# Exploring the interface of a minibinder for an SMI1/KNR4 family protein

The target is an SMI1/KNR4 family protein.

Target sequence: MEKPNPITWNELKEFVNSIPEEFLNNNASILIEDESTARVLNEPFFKQEDVYFNVNDNDDYGTLKELTEVHNSEDDPFILADYQLLTPTGTPFLWSN

Starting binder sequence: SEEEDEEYLEIFEALLRHPRYVFFLRGLARRIARKGGGNMTRREIVREIAKKLDLRKMLAEVQ

Structure prediction before any mutation:
Amino acid sequence: MEKPNPITWNELKEFVNSIPEEFLNNNASILIEDESTARVLNEPFFKQEDVYFNVNDNDDYGTLKELTEVHNSEDDPFILADYQLLTPTGTPFLWSN
Amino acid sequence: SEEEDEEYLEIFEALLRHPRYVFFLRGLARRIARKGGGNMTRREIVREIAKKLDLRKMLAEVQ
């Protein structure tokens, strides 16, 4: 079974503009596959700093400042060459927790 | 101390509600748990995080 195509922010903008007036004051929510209840969205944000990830350990990500604070010993040094840009500054996100 | 651990747990939970730190801290917690062989409690994980990061300063930055 083929999953639906992803959408762009412009397509999401168009959807929001199409929402009937009677629903505009409801909390925005998202349905996640295999979950029985919708999740209410938190306040959207723009990423304020570049985020990098370690290509050898995808749980190892953060800003360069955070990564240098975590990888701070001779047994666990920070090696920039192991990292790639994951999320540039200014990237918009919706999120739920 | 038990009191210090409780403070760090409280700060950690507060930081998880902020998008600036939630994803970074979740990743770090998972890495620490992996190194501990999957036997670490949340308290022990947060204690290890507090050794690397100034959690009080991080909370002050997002308040």
């Amino acid at each position: 079974m083929e999953k639906p195509n992803p959408i762009t922010w412009n397509e999401l903008k168009e959807f929001v503009n199409s929402i009937p007036e009677e629903f505009l004051n409801n909390n925005a929510s998202i349905l996640i596959e295999d979950e029985s209840t919708a999740r209410v969205l938190n306040e959207p944000f723009f990423k304020q700093e570049d985020v990098y990830f370690n290509v050898n350990d995808n749980d190892d990500y953060g800003t360069l400042k955070e990564l240098t604070e975590v990888h701070n010993s001779e047994d666990d040094p920070f090696i920039l060459a192991d990292y790639q840009l994951l999320t540039p500054t200014g990237t918009p996100f919706l999120w739920s927790n | 101390s038990e009191e210090e651990d409780e403070e760090y747990l409280e700060i950690f939970e507060a930081l998880l509600r902020h998008p600036r730190y939630v994803f970074f801290l979740r990743g770090l917690a998972r890495r620490i748990a992996r190194k501990g062989g999957g036997n670490m409690t949340r308290r022990e994980i947060v204690r290890e995080i507090a050794k690397k990061l100034d959690l009080r300063k991080m909370l002050a930055e997002v308040q």

All structures and binding effects described here are computational predictions, not laboratory measurements.

## 1. F23W + G27D + R31F

In the binder's second helix, F23 rests on target W95 and hydrogen-bonds through its backbone to target Y61. Binder G27 grazes target D59 and Y61, while binder R31 lies against target D57, D59 and D60.

Predicted affinity decreases sharply, so the starting design remains the parent sequence. The variant has no reliable modelled placement. Removing a positive charge and adding a negative one beside these aspartates probably hurts.

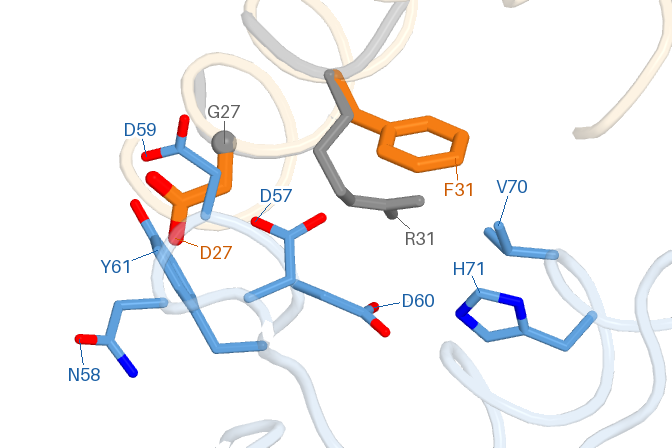
R31F and G27D overlaid on the parent's pose, with old side chains gray, new ones orange and target residues, including D57, D59 and D60, blue. Throughout, dashed lines are the polar contacts of just the one model drawn; the text goes by what most predictions agree on, which may be fewer bonds.

## 2. R17H + R31Y + K52Q

Binder R17 brushes target W95 and N97, binder R31 meets the target's aspartate cluster, and binder K52 hydrogen-bonds to the backbone of target V70.

The combination is predicted to diminish binding and is dropped. Its contacts are uncertain, but losing three positive charges plausibly weakens attraction to this acidic target.

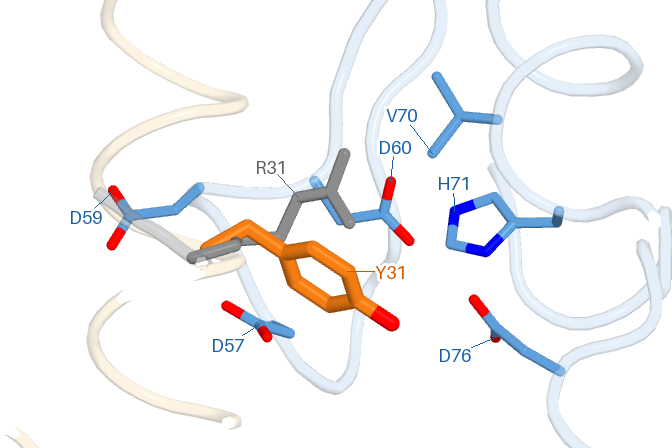
R31Y beside target D57, D59 and D60.

## 3. P19N + Y21R + L53I

These changes fall in binder loops. P19 sits against target F45 and W95, Y21 only skims target E66, and L53 lightly touches target E69 and V70.

Predicted affinity increases, and this variant becomes the parent sequence. N19 keeps the aromatic contacts, R21 forms a salt bridge with target E66, and I53 settles against target E69 and V70. Elsewhere in the binder, V22 gains target W95, F23 gains target F45 and E61 pairs with target K65, although K52 loses its hydrogen bond. Better charge pairing and closer packing may both contribute.

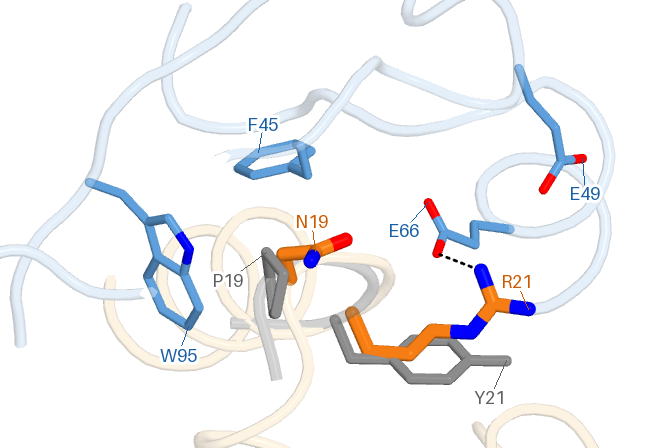
P19N and Y21R with target F45, E49, E66 and W95.

## 4. R20H + F23H + M58Y

Binder R20 forms a salt bridge from its loop to target E49, and binder F23 contacts target F45, W95 and Y61. M58, in the binder's fourth helix, just reaches target E69.

Predicted affinity is about the same, and the parent sequence stays. H20 loses the salt bridge, as does binder E61. H23 keeps the backbone hydrogen bond and leans on target Y61, while Y58 hydrogen-bonds to target E69. Gains and losses may cancel.

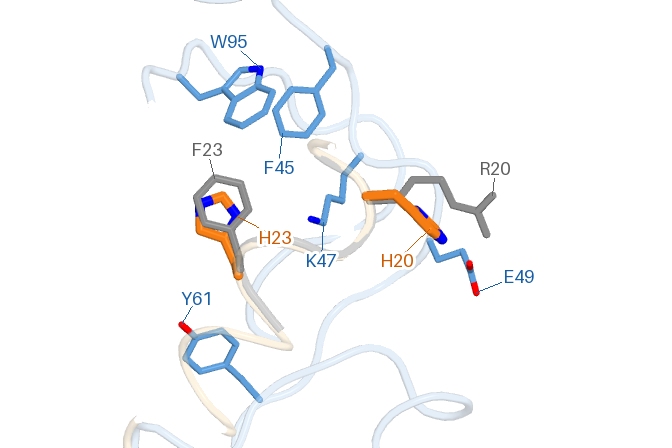
F23H and R20H among target F45, K47, E49, Y61 and W95.

## 5. F23N + R31Y

Binder F23 occupies the target's aromatic patch, and binder R31 now makes salt bridges to target D57 and D60.

This pair is predicted to diminish binding greatly and is discarded. No dependable complex emerges. Since the previous variant gives up F23 at no net cost, the likelier cause is a neutral tyrosine replacing arginine among the target's aspartates.

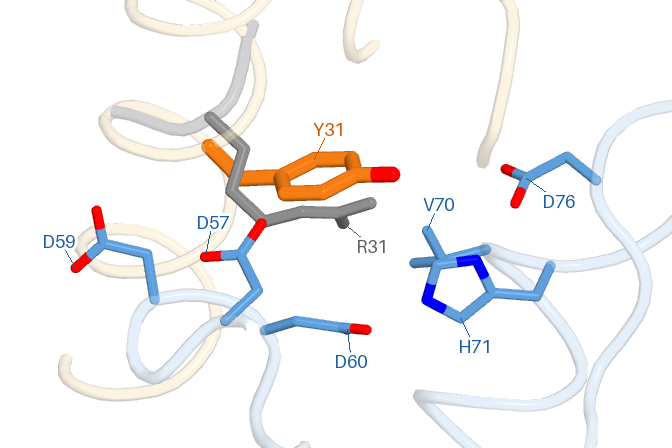
R31Y near target D57, D60, V70 and H71.

## 6. N19A + R21L + R34Q

Binder N19 lies on target F45 and W95, and binder R21 pairs with target E66. R34, in the binder's second helix, bridges target D57 and D59.

Predicted affinity decreases, so none of these changes is kept. A19 preserves the packing, but L21 and Q34 make only glancing contacts. The missing salt bridges are the probable cost.

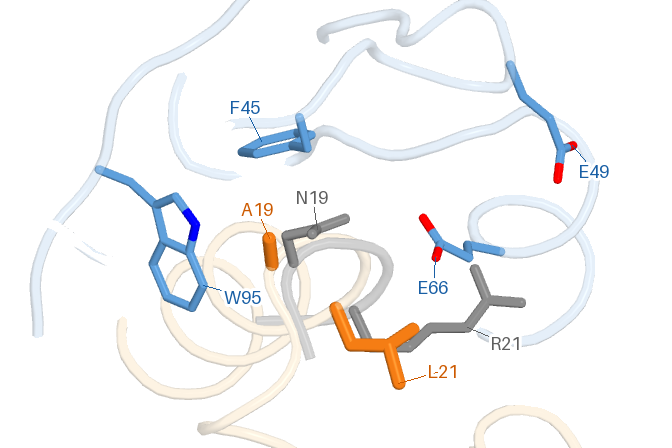
N19A and R21L with target F45, E49, E66 and W95.

## 7. R21E + V22P + F24R

Around the start of the binder's second helix, R21 and F24 both contact target E66, and V22 rests on target W95.

A large decrease in predicted affinity rules the variant out, and it cannot be placed with confidence. Each change is suspect: glutamate may repel target E66, proline constrains the backbone, and arginine replaces an aromatic packing surface.

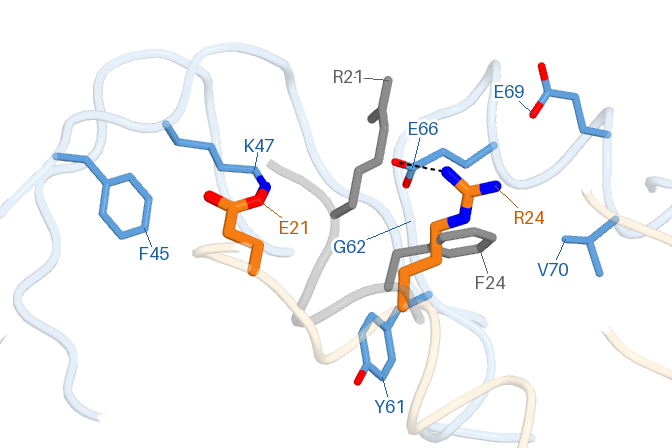
F24R and R21E near target Y61, E66, E69 and V70.

## 8. L16M + F23M + M58G

L16, in the binder's first helix, grazes target W95. Binder F23 covers target F45 and W95, and binder M58 brushes target E69.

Predicted affinity hardly moves, and the parent sequence is retained. M16 remains peripheral, G58 makes no lasting contact, and binder K52 gains a backbone hydrogen bond to target N72. M23 loses the aromatic packing but keeps its backbone bond to target Y61, suggesting that the ring is dispensable.

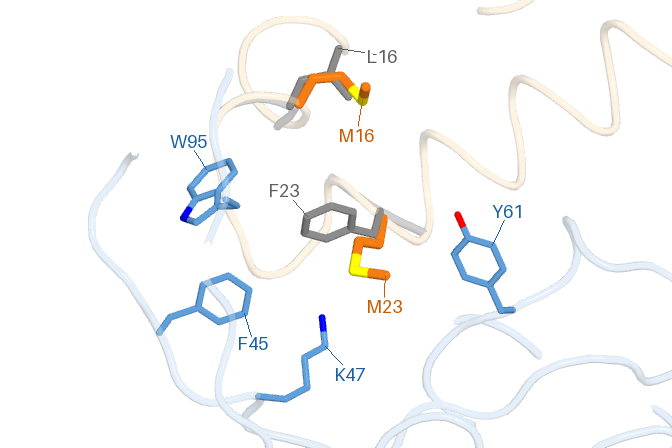
F23M and L16M beside target F45, Y61 and W95.

## 9. N19P + I53V

In the binder's loops, N19 touches target F45 and W95, and I53 touches target E69 and V70.

With predicted affinity essentially unchanged, neither change is adopted. Both replacements keep the same partners. Restoring proline has no evident cost here, which hints that the gain in variant 3 comes mainly from its other changes.

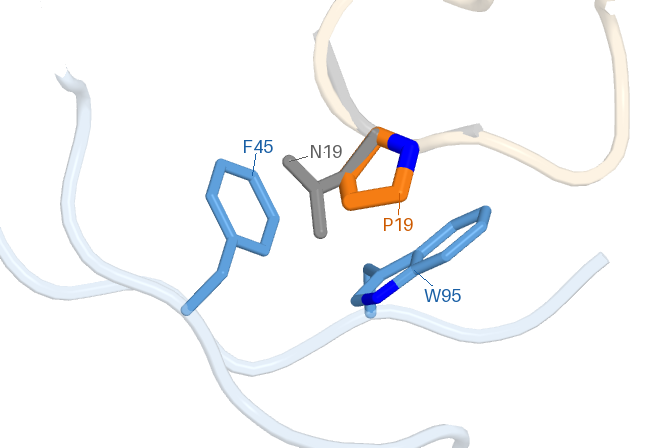
N19P against target F45 and W95.

## 10. R21E + V22F + R31K

Binder R21 pairs with target E66, binder V22 meets target W95, and binder R31 bridges target D57 and D60.

These changes are predicted to diminish binding and are set aside. F22 reaches both W95 and N97 of the target, but E21 has no stable partner and K31 bridges only target D60. The extra packing apparently cannot repay the lost charge pairs.

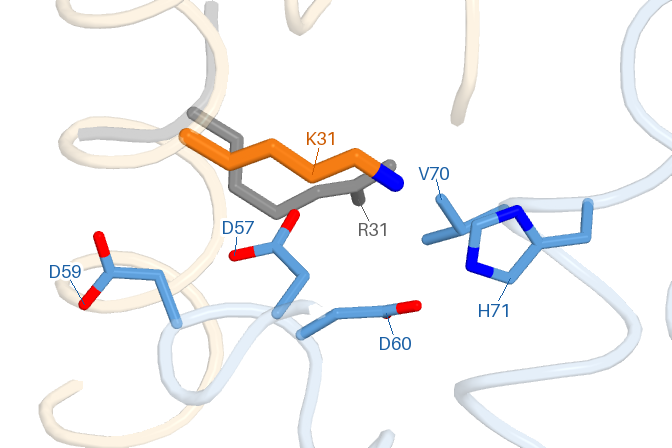
R31K facing target D57, D59 and D60.

## 11. R20Q + K57R

Binder R20 holds a salt bridge to target E49, whereas K57, in the binder's fourth helix, has no consistent target contact.

Together the changes are predicted to boost binding, and both enter the parent sequence. Q20 hydrogen-bonds to the backbone of target F46 and Q48, nestles against target K47 and Q48, and bonds through its own backbone to target K47. Binder R21 takes over target E49. R57 pairs with target E69, despite also approaching the positive target K65. The likely benefit is that new bonds form while target E49 keeps a partner.

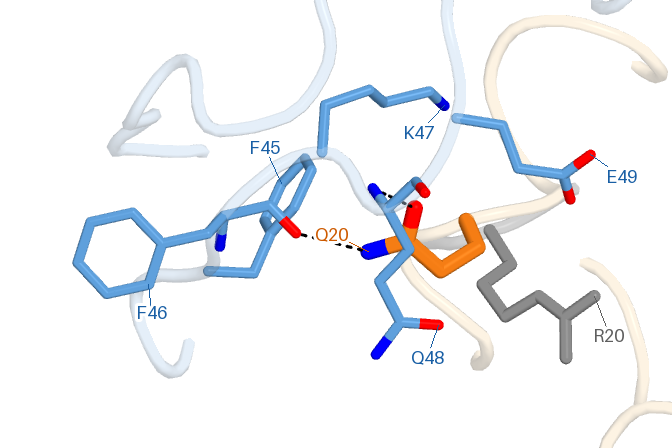
R20Q alongside target F46, K47, Q48 and E49.

## 12. N19Q + R31K

Binder N19 sits on target F45 and W95, while binder R31 spans target D57 and D60.

Predicted affinity decreases, leaving the parent sequence in place. Q19 packs as before, but K31 again bridges only target D60, and binder Q20 loses its backbone bond to target K47. Arginine's broad guanidinium group may link two carboxylates better than lysine's amine, although N19Q could share the blame.

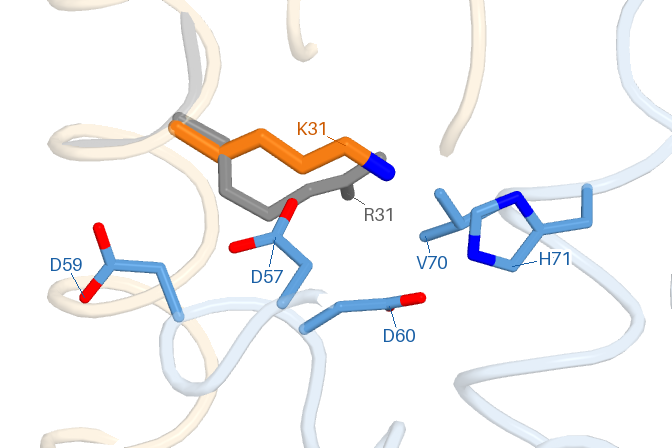
R31K with target D57, D59, D60 and H71.

## 13. R17N + F23S + R42Y

R17, in the binder's first helix, skims target W95. Binder F23 contacts target F45, W95 and Y61, and R42, in the binder's third helix, has no regular target partner.

Predicted affinity increases, making this the new parent sequence. N17 hydrogen-bonds to target N97, S23 keeps the backbone bond to target Y61, and Y42 stays out of contact. The added hydrogen bond is a plausible source of the gain, though no variant isolates it.

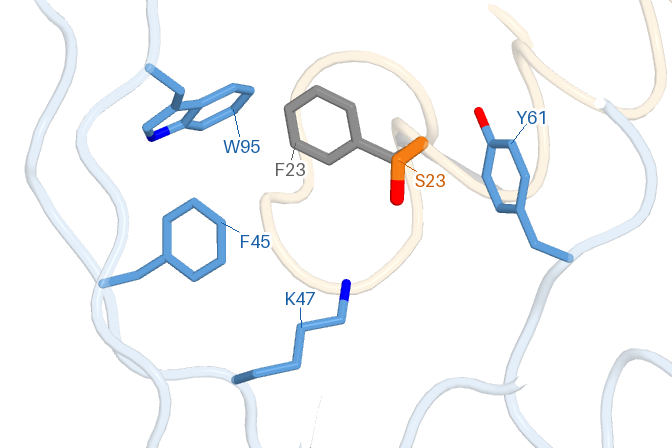
F23S near target F45, Y61 and W95.

## 14. N19V + R30D + M58F

Binder N19 rests on target F45 and W95. R30, in the binder's second helix, pairs with target D59 and hydrogen-bonds to target Y61. Binder M58 now lacks a lasting contact.

The variant is predicted to diminish binding severely and is rejected. V19 keeps its packing and F58 gains target E66 and E69, but binder V22 loses target W95, and D30 sits near target D59. Turning that salt bridge into a repulsion probably dominates.

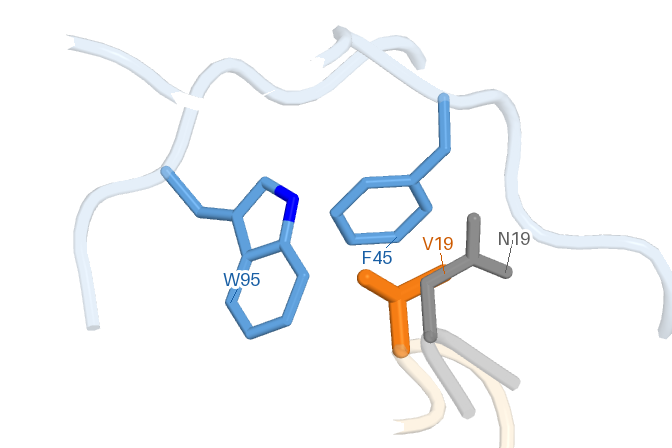
N19V beside target F45 and W95.

## 15. E2D + Y8N + V22A

E2 and Y8, in the binder's first helix, make no persistent target contacts, while binder V22 leans on target W95.

Predicted affinity holds roughly level, and the parent sequence is unchanged. D2 and N8 remain uninvolved, A22 scarcely reaches target W95, and binder L16 gains a backbone hydrogen bond to target N97. The valine contact seems minor or easily offset.

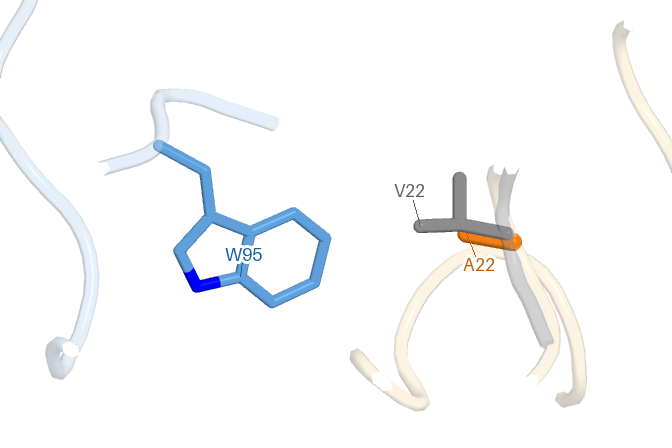
V22A next to target W95.

## 16. K52Y + E61R

K52, in the binder's third helix, lies against target V70, and E61, in its fourth, pairs with target K65.

Predicted affinity decreases steeply, and both changes are dropped. The binder's placement is too uncertain to assign contacts. Arginine may repel target K65, or tyrosine may fit poorly beside target V70.

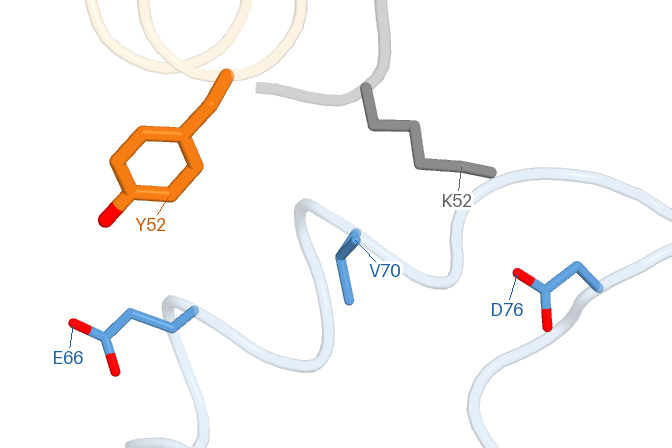
K52Y overlaid on the parent's pose, near target E66, V70 and D76.

## 17. H18M + F24H + E61Q

Binder loop residue H18 brushes target W95, binder F24 presses against target E66, and binder E61 bridges to target K65.

This set is predicted to diminish binding strongly and is not kept. No trustworthy arrangement results. Variant 4 loses the E61 bridge without net harm, so suspicion falls more on replacing F24, which is also altered in variant 7.

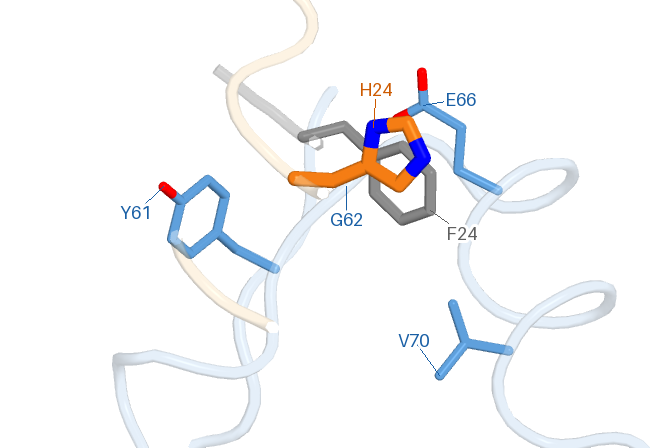
F24H among target Y61, G62, E66 and V70.

## 18. L28A + R31M + R34Y

Along the binder's second helix, L28 touches target V70, while R31 and R34 engage target D57, D59 and D60.

Predicted affinity decreases greatly, and the parent sequence stands. The variant finds no convincing position, plausibly because it trims a hydrophobic contact while removing two charges that complement the aspartates.

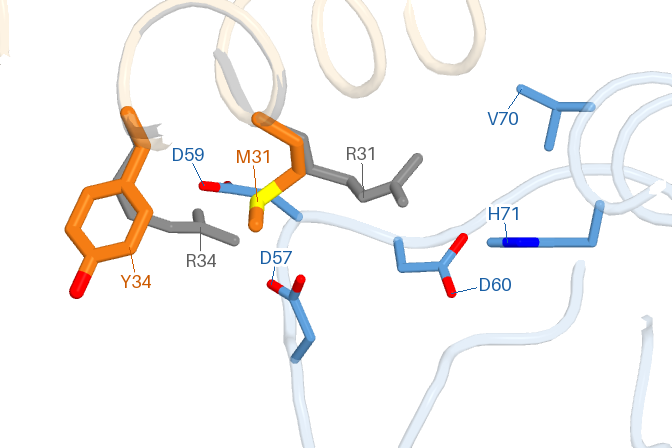
R31M and R34Y overlaid on the parent's pose, with target D57, D59 and D60.

## 19. Q20N + R34K + K52M

Binder Q20 hydrogen-bonds to the backbone of target F46 and Q48, binder R34 bridges target D57 and D59, and binder K52 rests on target V70.

The result is a large decrease in predicted affinity, and the variant is discarded. N20 merely touches target Q48, K34 bridges only target D59, and M52 makes a backbone hydrogen bond to target N72. Asparagine and lysine resemble the residues they replace, but probably lack the reach or shape to make the same bonds.

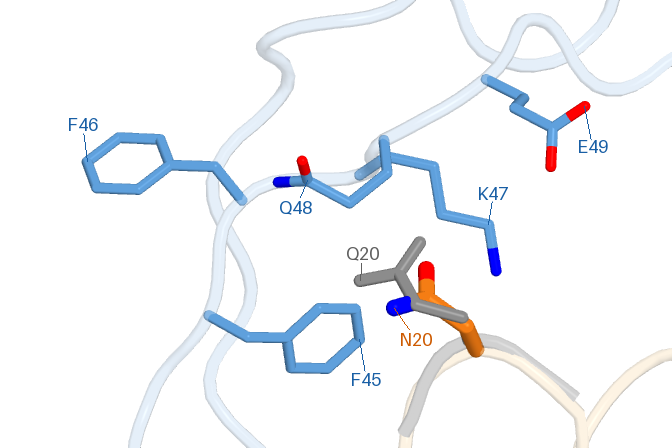
Q20N alongside target F46, K47 and Q48.

## What this target wants from a binder

The best design is variant 13, which carries P19N + Y21R + L53I, R20Q + K57R and R17N + F23S + R42Y. Its predicted affinity is far higher than that of the starting design, and its interface is modelled with confidence.

Final binder sequence: SEEEDEEYLEIFEALLNHNQRVSFLRGLARRIARKGGGNMTYREIVREIAKKIDLRRMLAEVQ

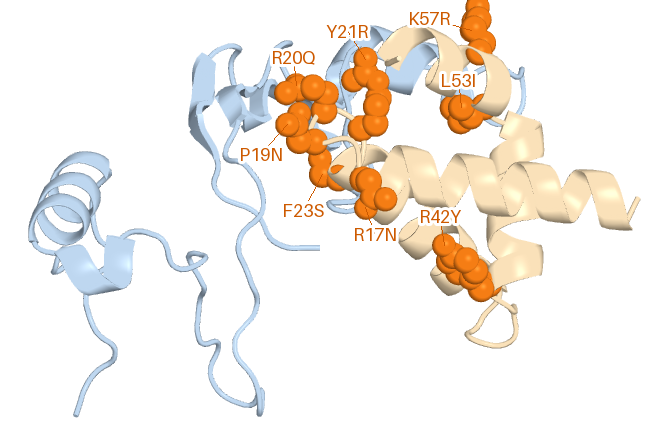
The final complex, with the target pale blue, the binder pale orange and side chains that differ from the start as orange spheres.

The predictions favor arginines at binder positions 30, 31 and 34, facing target D57, D59 and D60. Every variant that replaces one fares worse, even with lysine, although other changes always come along, so individual roles remain inferences.

In the binder loop, they favor glutamine at 20 to reach the target's backbone, and arginine at 21 to pair with target E49 and E66. Hydrophobic binder residues F24, L28 and I53 (or valine at 53) suit the target helix bearing E66, E69 and V70. Binder N17, R57 and E61 add polar links to target N97, E69 and K65, respectively.

Binder position 19 keeps its packing with several side chains, and position 23 can be as small as serine because its hydrogen bond uses the backbone. The predictions argue against acidic residues at binder positions 21, 27 and 30, polar replacements for binder F24, and shorter look-alikes where a side chain must reach two partners.